Design review of a minibinder against 3-hydroxyacyl-CoA dehydrogenase

This site on a Microbacteriaceae 3-hydroxyacyl-CoA dehydrogenase poses a problem of mixed chemistry. Its strands and adjoining loops place small nonpolar side chains among arginines, histidines and a glutamate, so a binder must cover a greasy surface while accommodating the polar groups around it.

Target sequence: MPDPRPLVTNLARCVIEILAGARDIEQIARWVSDEVYRHLLKRCVLATRARSARSASAPRPTFSVGAVRLTEPDAGVVEAVVVMHGRARSRAVAIRLEAMGARWRATAIHVL

Starting binder, 87 residues: MSLFEKLKELKKEVKNIKKGDAKEAFKLSKKAQDIFFKAMGGNGDDDDDDDDDDLAEEFKSLSKEEKDDFLDMMFDLFFKIFRLLSS

Predicted starting complex, target first:
Amino acid sequence: MPDPRPLVTNLARCVIEILAGARDIEQIARWVSDEVYRHLLKRCVLATRARSARSASAPRPTFSVGAVRLTEPDAGVVEAVVVMHGRARSRAVAIRLEAMGARWRATAIHVL
Amino acid sequence: MSLFEKLKELKKEVKNIKKGDAKEAFKLSKKAQDIFFKAMGGNGDDDDDDDDDDLAEEFKSLSKEEKDDFLDMMFDLFFKIFRLLSS
Repeated sequence: MPDPRPLVTNLARCVIEILAGARDIEQIARWVSDEVYRHLLKRCVLATRARSARSASAPRPTFSVGAVRLTEPDAGVVEAVVVMHGRARSRAVAIRLEAMGARWRATAIHVL
Repeated sequence: MSLFEKLKELKKEVKNIKKGDAKEAFKLSKKAQDIFFKAMGGNGDDDDDDDDDDLAEEFKSLSKEEKDDFLDMMFDLFFKIFRLLSS
């Protein structure tokens, strides 16, 4: 199995960027379950509508990865919390990975 | 209220949430993130605020072991809240 730590870190960054309108959700589609994809798409549509109501282009988020904690609650299951530090605030992104053959797939993602 | 008292109270609130109550779990996630952000040196809004604005100074005054304990409790809370949101 590949190392889950780079994957959860990259997914957290991508999710924050997707919700900010700076990244296309299709760039992570192969890494997420259908349920996660639909969840993120709904959040993305709502975020896009909020920005359009303000007549503003999406600002590029600037953030760095802070603390990352991973646990393995069951064989083939990884749960992680990734803290992302932006200029104005921090966001914690929680991710569950499940082994699907030789690959990890995210079966839950929440921005806390 | 001190950092550890705030975390213990929040942990108690999380423990008492009904499984599947996503609105309450989300509310508690925002409380948890606010405590974490303020302790880690986040910008305070006012000089005359309540005791929440002293969190960064309290965190700085903790021993190395106490800082590690605080971070362990914060992440434990984040994981518990995540599991409630995912149920």

All structures and binding effects here are computed, and none has been tested by experiment.

At the start, binder helix 4 lays Phe75, Phe78, Phe79 and Phe82 across the strands, while its Asp72 and Arg83 form salt bridges with target Arg69 and Glu79, respectively. Helix 2 meets target Val83, the stretch from Arg89 to Ala92, and Leu112. Each mutant is made from the incumbent, the best design so far, and all substitutions are in the binder.

1. Following Phe37 to Tyr, predicted affinity increases over the starting design. On helix 2, the phenylalanine rests against target Arg89 and Ser90. Tyrosine keeps those contacts, reaches target His85 and Ala88, and hydrogen bonds to the backbone of target Arg87. The hydroxyl probably helps by anchoring the ring to this loop. Tyr37 is carried forward.

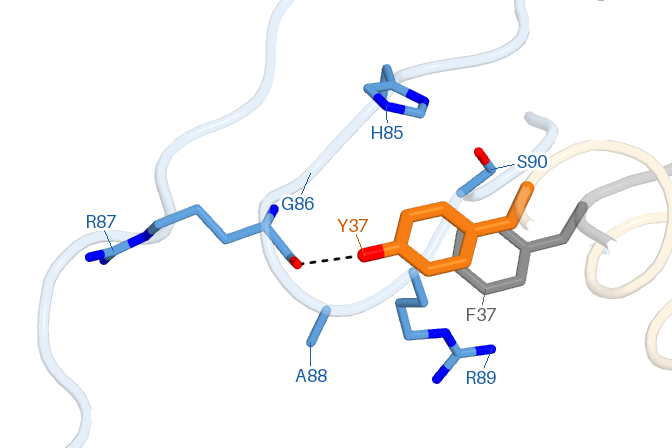
Phe37 to Tyr beside target His85 through Ser90, with the old side chain gray, the new one orange and target residues blue. In every panel, a dashed line is a polar contact in that particular model; the text counts only contacts that most of the models share.

2. Under Leu71 to Glu and Phe79 to Tyr, modelled binding is worse. Binder position 71 goes from grazing target Arg69 to forming a salt bridge with it. Tyr79 retains most of the ring's packing and hydrogen bonds to the backbone of target Arg69 and Glu79, while binder Phe75 loses target Val68. The new polar contacts may not repay the cost of shedding water, though neither substitution is tested alone.

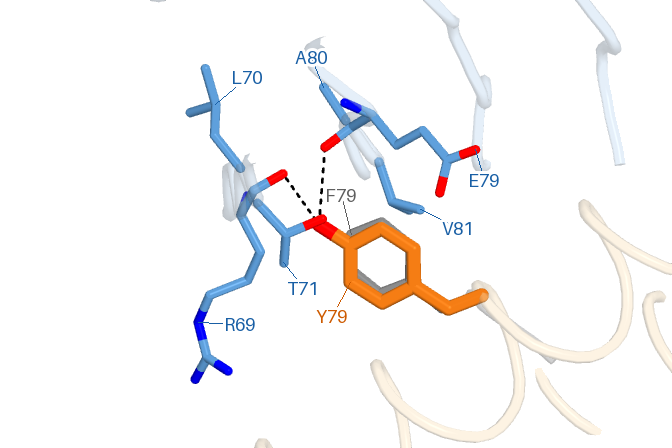
Phe79 to Tyr beside target Arg69, Thr71, Glu79 and Val81.

3. With Gln33 to Asn, Leu71 to Gln, Phe82 to Met and Arg83 to Glu, the binder is expected to bind less strongly. Asn33 preserves the backbone hydrogen bonds and Gln71 stays peripheral. Met82, however, lacks the ring's contacts with target Ala108 and His110, and reversing the charge at binder position 83 removes the salt bridge to target Glu79. Either loss could contribute.

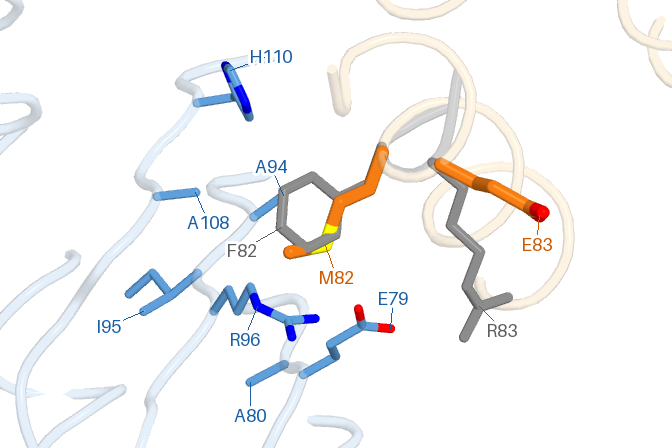
Phe82 to Met and Arg83 to Glu near target Glu79, Ala94, Arg96 and His110.

4. Compared with the incumbent, the mutant carrying Phe26 to His, Tyr37 to Arg, Phe78 to Leu and Phe82 to Leu shows a large loss of predicted affinity. It cannot be placed reliably, so its contacts are unknown. The original rings cover target Leu112, the Arg87 loop and the strands around Val81 and Ala94. Reduced coverage and a positive charge beside the loop's arginines are both plausible causes.

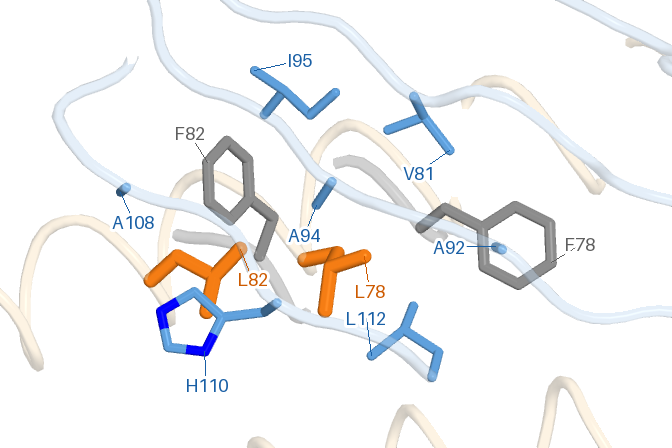
Phe82 to Leu and Phe78 to Leu near target Val81, Ala92, Ala94 and His110.

5. Introducing Phe36 to Leu and Gly41 to Tyr increases computed affinity. Leucine maintains the contact with target Val83, while tyrosine reaches target His85 from a helix 2 position that previously had no lasting contact. The added ring is the likelier source of the gain, although the pair is not separated. Both substitutions enter the incumbent.

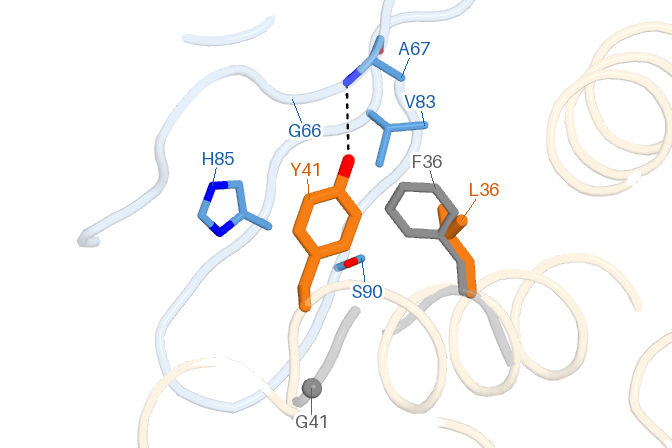
Phe36 to Leu and Gly41 to Tyr near target Val83, His85 and Ser90.

6. After Phe75 to Lys, predicted affinity falls sharply against the incumbent. The ring covers target Ala67, Val68, Arg69, Val81 and Val83. Lysine instead lies toward target Glu79 and hydrogen bonds to target Thr71, in a shifted pose where binder Phe26 and Ser29 leave target Leu112. A mostly nonpolar patch beside an arginine appears to be a poor home for a positive charge.

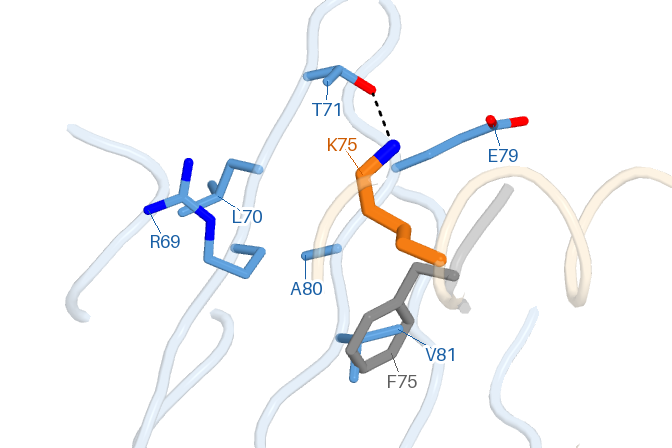
Phe75 to Lys near target Arg69, Thr71, Glu79 and Val81, with the old binder laid onto the new pose.

7. Under Gln33 to Met, Leu71 to Thr, Phe79 to Arg and Leu85 to Ser, modelled binding is far worse. No dependable arrangement emerges. The mutant gives up the glutamine that bonds to the target backbone, the leucine against target His110, and the ring between target Arg69 and Glu79. The damage cannot be assigned to any one of them.

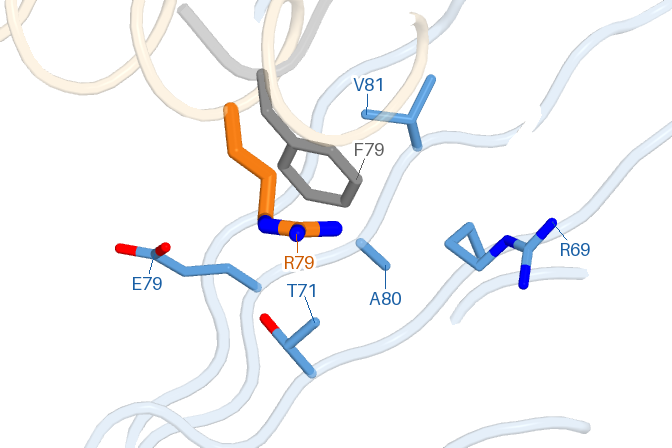
Phe79 to Arg beside target Arg69, Thr71, Glu79 and Val81.

8. With Leu36 to Val and Asp76 to Ser, the binder is expected to bind about as strongly. The shorter valine only brushes target Val83 and Ser90, but binder Phe78 picks up contact with that same Val83, perhaps compensating. Binder position 76 has no stable target partner in either form. The incumbent stays.

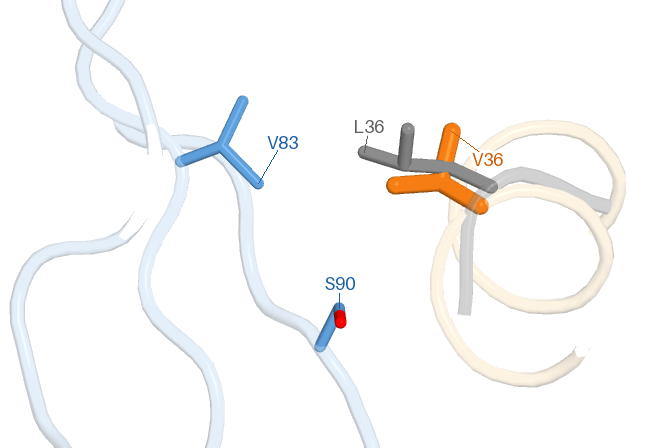
Leu36 to Val near target Val83 and Ser90.

9. Relative to the incumbent, the Ser86 to Asn mutant shows essentially no change in predicted affinity. This binder loop residue goes from skimming target Ala108 and His110 to hydrogen bonding with the histidine. A bond at the edge of an interface may simply replace one to water. The substitution is not kept.

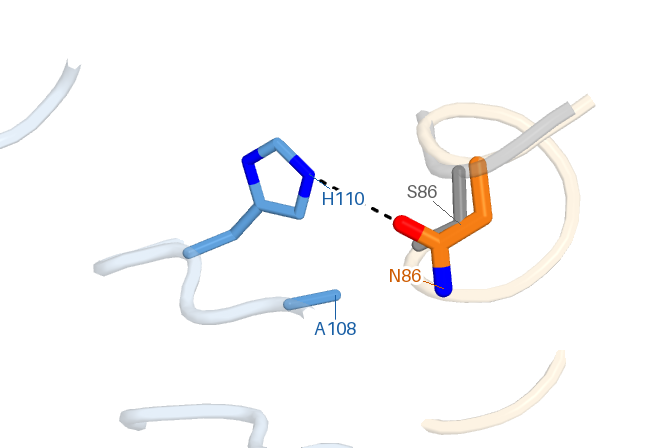
Ser86 to Asn beside target Ala108 and His110.

10. Introducing Ser29 to Ala and Gln33 to Asp leaves computed affinity about the same. Alanine sits against target Leu112 as serine does, suggesting that the hydroxyl is dispensable. Aspartate keeps the backbone hydrogen bond to target Ala92, loses the one to target Leu112, and moves its packing to target Ser90. The pair seems tolerated but is not carried forward.

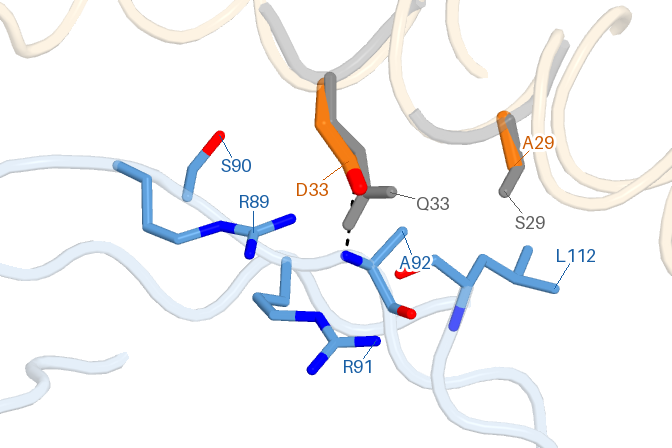
Gln33 to Asp and Ser29 to Ala near target Arg89 through Ala92 and Leu112.

11. Following Ser29 to Thr, Tyr41 to Gln, Leu71 to Gln and Phe75 to Arg, predicted affinity drops far below the incumbent's. The placement is too uncertain for contacts to be read. Putting a cation in place of the ring over target Ala67 and Val81 echoes mutant 6, though losing the tyrosine against target His85 may also matter.

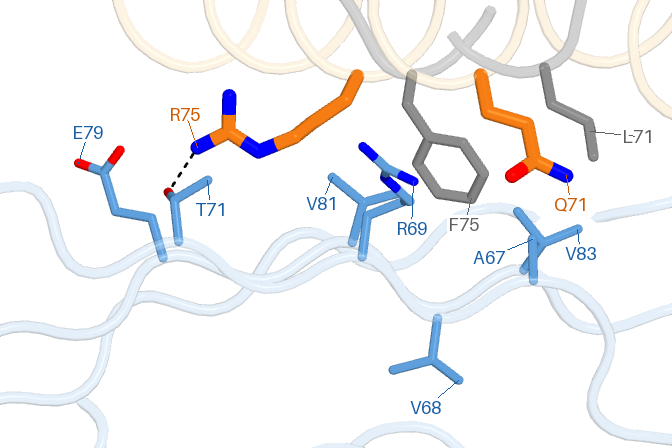
Phe75 to Arg and Leu71 to Gln near target Ala67, Arg69, Val81 and Val83.

12. Under Leu71 to Met, modelled binding is essentially unaffected. Leucine grazes target Arg69, and methionine adds only a glancing approach to target Ala67. Binder Met40 also meets target His85, with no evident benefit. Binder position 71 seems too peripheral for this conservative exchange to matter, and leucine stays.

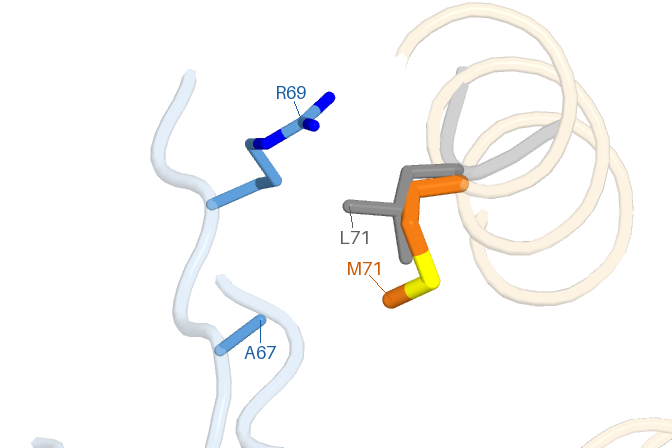
Leu71 to Met beside target Ala67 and Arg69.

13. With Phe78 to Met, the binder is expected to bind much less strongly. The ring spans target Val81, Ala92 and Leu112, whereas methionine touches target Val81 and Val83. Because this substitution stands alone, it suggests that nonpolar character is not enough here: a broad, rigid ring probably fills the space better than a flexible chain.

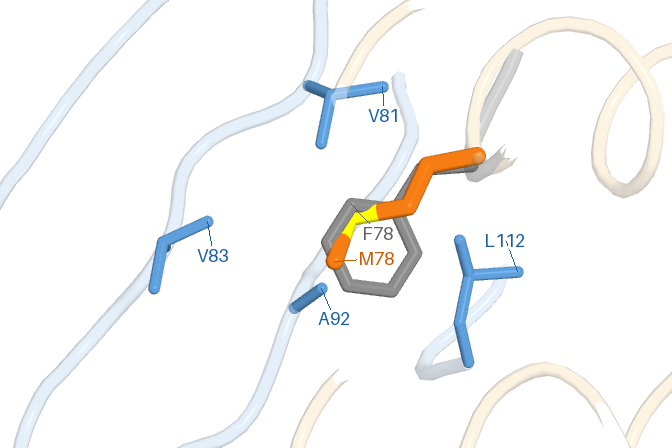
Phe78 to Met among target Val81, Val83, Ala92 and Leu112.

14. Against the incumbent, the mutant carrying Leu71 to Ile, Phe75 to Leu, Phe78 to Asn and Phe82 to Ile shows a large loss of predicted affinity. It has no well-defined position on the target. Smaller side chains replace rings that together stretch from target Ala67 to His110, probably removing much of the fit between helix 4 and the strands.

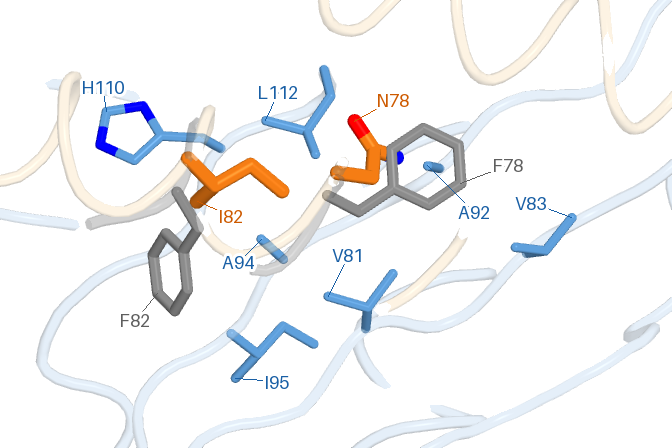
Phe82 to Ile and Phe78 to Asn near target Val81, Ala92, Ala94 and His110, with the mutant laid onto the earlier pose.

15. Introducing Phe82 to Glu greatly decreases computed affinity. Phenylalanine nestles among target Glu79, Ala94, Ile95, Arg96, Ala108 and His110. Glutamate retains only target Ala94 and His110, with a hydrogen bond to the latter. That bond apparently cannot offset the lost packing and the cost of bringing a carboxylate near target Glu79.

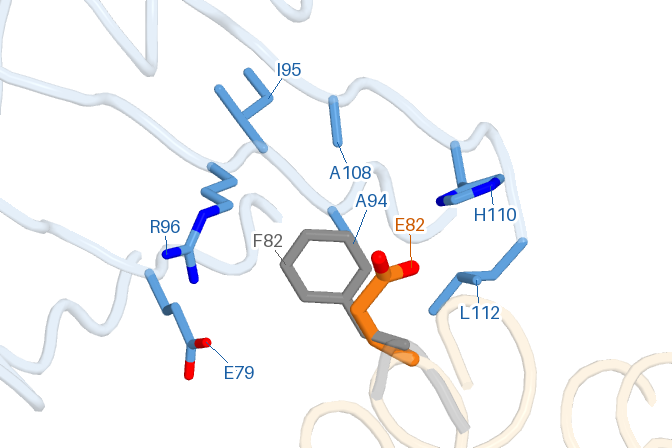
Phe82 to Glu among target Glu79, Ala94, Arg96 and His110.

16. After Tyr37 to Ile and Phe82 to Trp, predicted affinity decreases steeply from the incumbent's. There is no trustworthy pose to inspect. Isoleucine lacks the hydroxyl to bond to the backbone of target Arg87, and tryptophan may be too bulky for the space over target Ala94. Since they come together, tryptophan's own effect remains unknown.

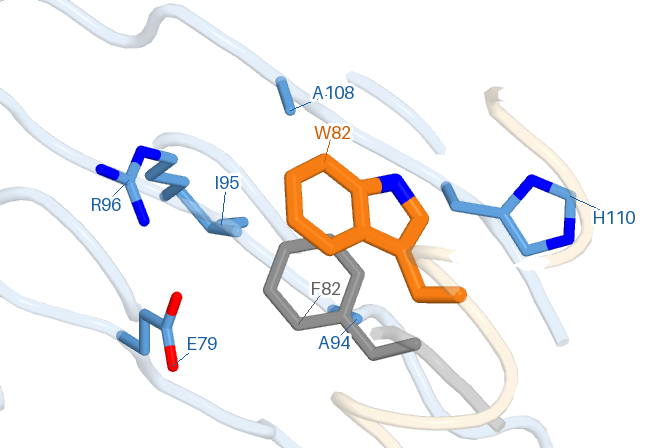
Phe82 to Trp near target Glu79, Ala94, Arg96 and His110.

17. Under Ser29 to Ala, Leu36 to Val, Leu62 to Phe and Lys80 to Ala, modelled binding is better. Ala29 keeps target Leu112, Val36 loosens its contact with target Val83, and binder positions 62 and 80 have no lasting target contact before or after. Elsewhere, binder Gln33, Tyr37 and Met74 gain packing against target Leu112, Arg87 and Val83, respectively, while binder Gln33, Phe75 and Phe78 lose it against target Ala92, Val83 and Leu112. These exchanges do not clearly explain the gain. All four substitutions are carried forward.

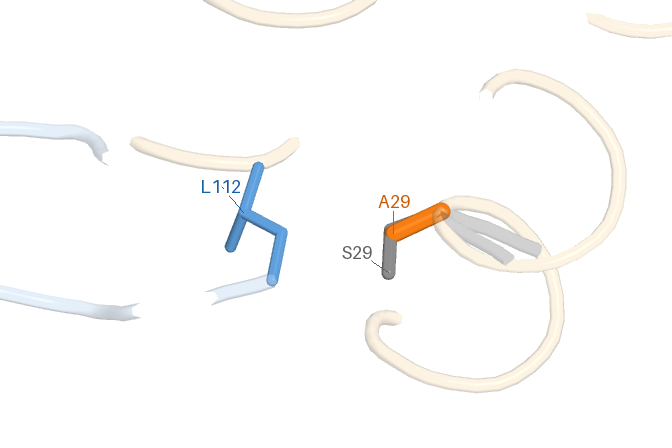
Ser29 to Ala beside target Leu112.

18. With Phe26 to Asp and Asp72 to Leu, the binder is expected to bind far less strongly. The complex cannot be modelled with confidence. One substitution puts a charge where a ring meets target Leu112, and the other removes the salt bridge partner of target Arg69. Either mismatch could be responsible, and the incumbent stands.

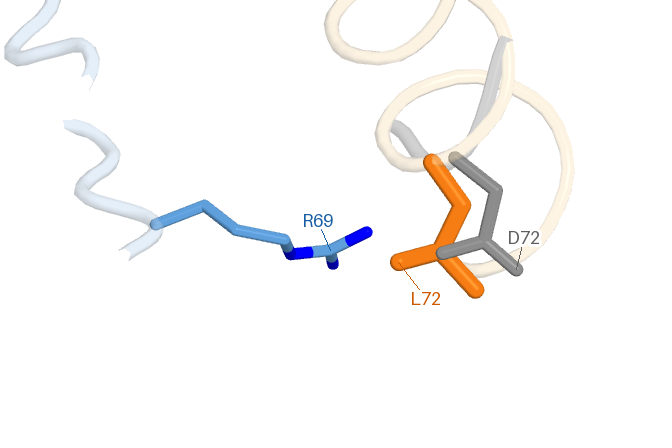
Asp72 to Leu beside target Arg69, with the mutant laid onto the earlier pose.

The best design overall is mutant 17, which has a confidently modelled interface and is predicted to bind far better than the start. It carries Ser29 to Ala, Phe36 to Val (by way of Leu), Phe37 to Tyr, Gly41 to Tyr, Leu62 to Phe and Lys80 to Ala.

Final sequence: MSLFEKLKELKKEVKNIKKGDAKEAFKLAKKAQDIVYKAMYGNGDDDDDDDDDDLAEEFKSFSKEEKDDFLDMMFDLFFAIFRLLSS

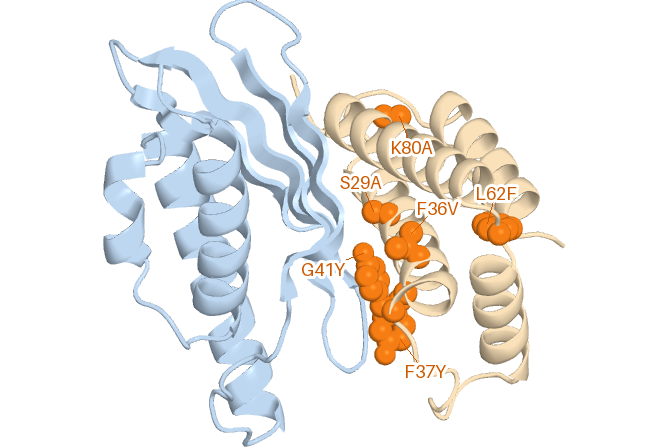
The whole final complex, with the target pale blue, the binder pale orange and side chains that differ from the start as orange spheres.

The predictions favor a phenylalanine face on helix 4, with binder positions 75, 78, 79 and 82 covering the target's valines and alanines. Single substitutions support this at 75, 78 and 82, while the case for 79 rests on combined changes. The salt bridges from binder Asp72 to target Arg69 and, in earlier designs, from binder Arg83 to target Glu79 argue for keeping those charges, though neither is tested alone.

On helix 2, the predictions favor Tyr37, whose ring and hydroxyl both engage the target loop. Less directly, they support Tyr41 against target His85, nonpolar Phe26 and a small residue at 29 against target Leu112, and a polar side chain at 33 that bonds to the backbone of target Ala92. Binder positions 36, 71, 76 and 86 accept modest changes. The models disfavor placing charges in the aromatic face, replacing its rings with smaller or more flexible chains, and trading its packing for a new hydrogen bond.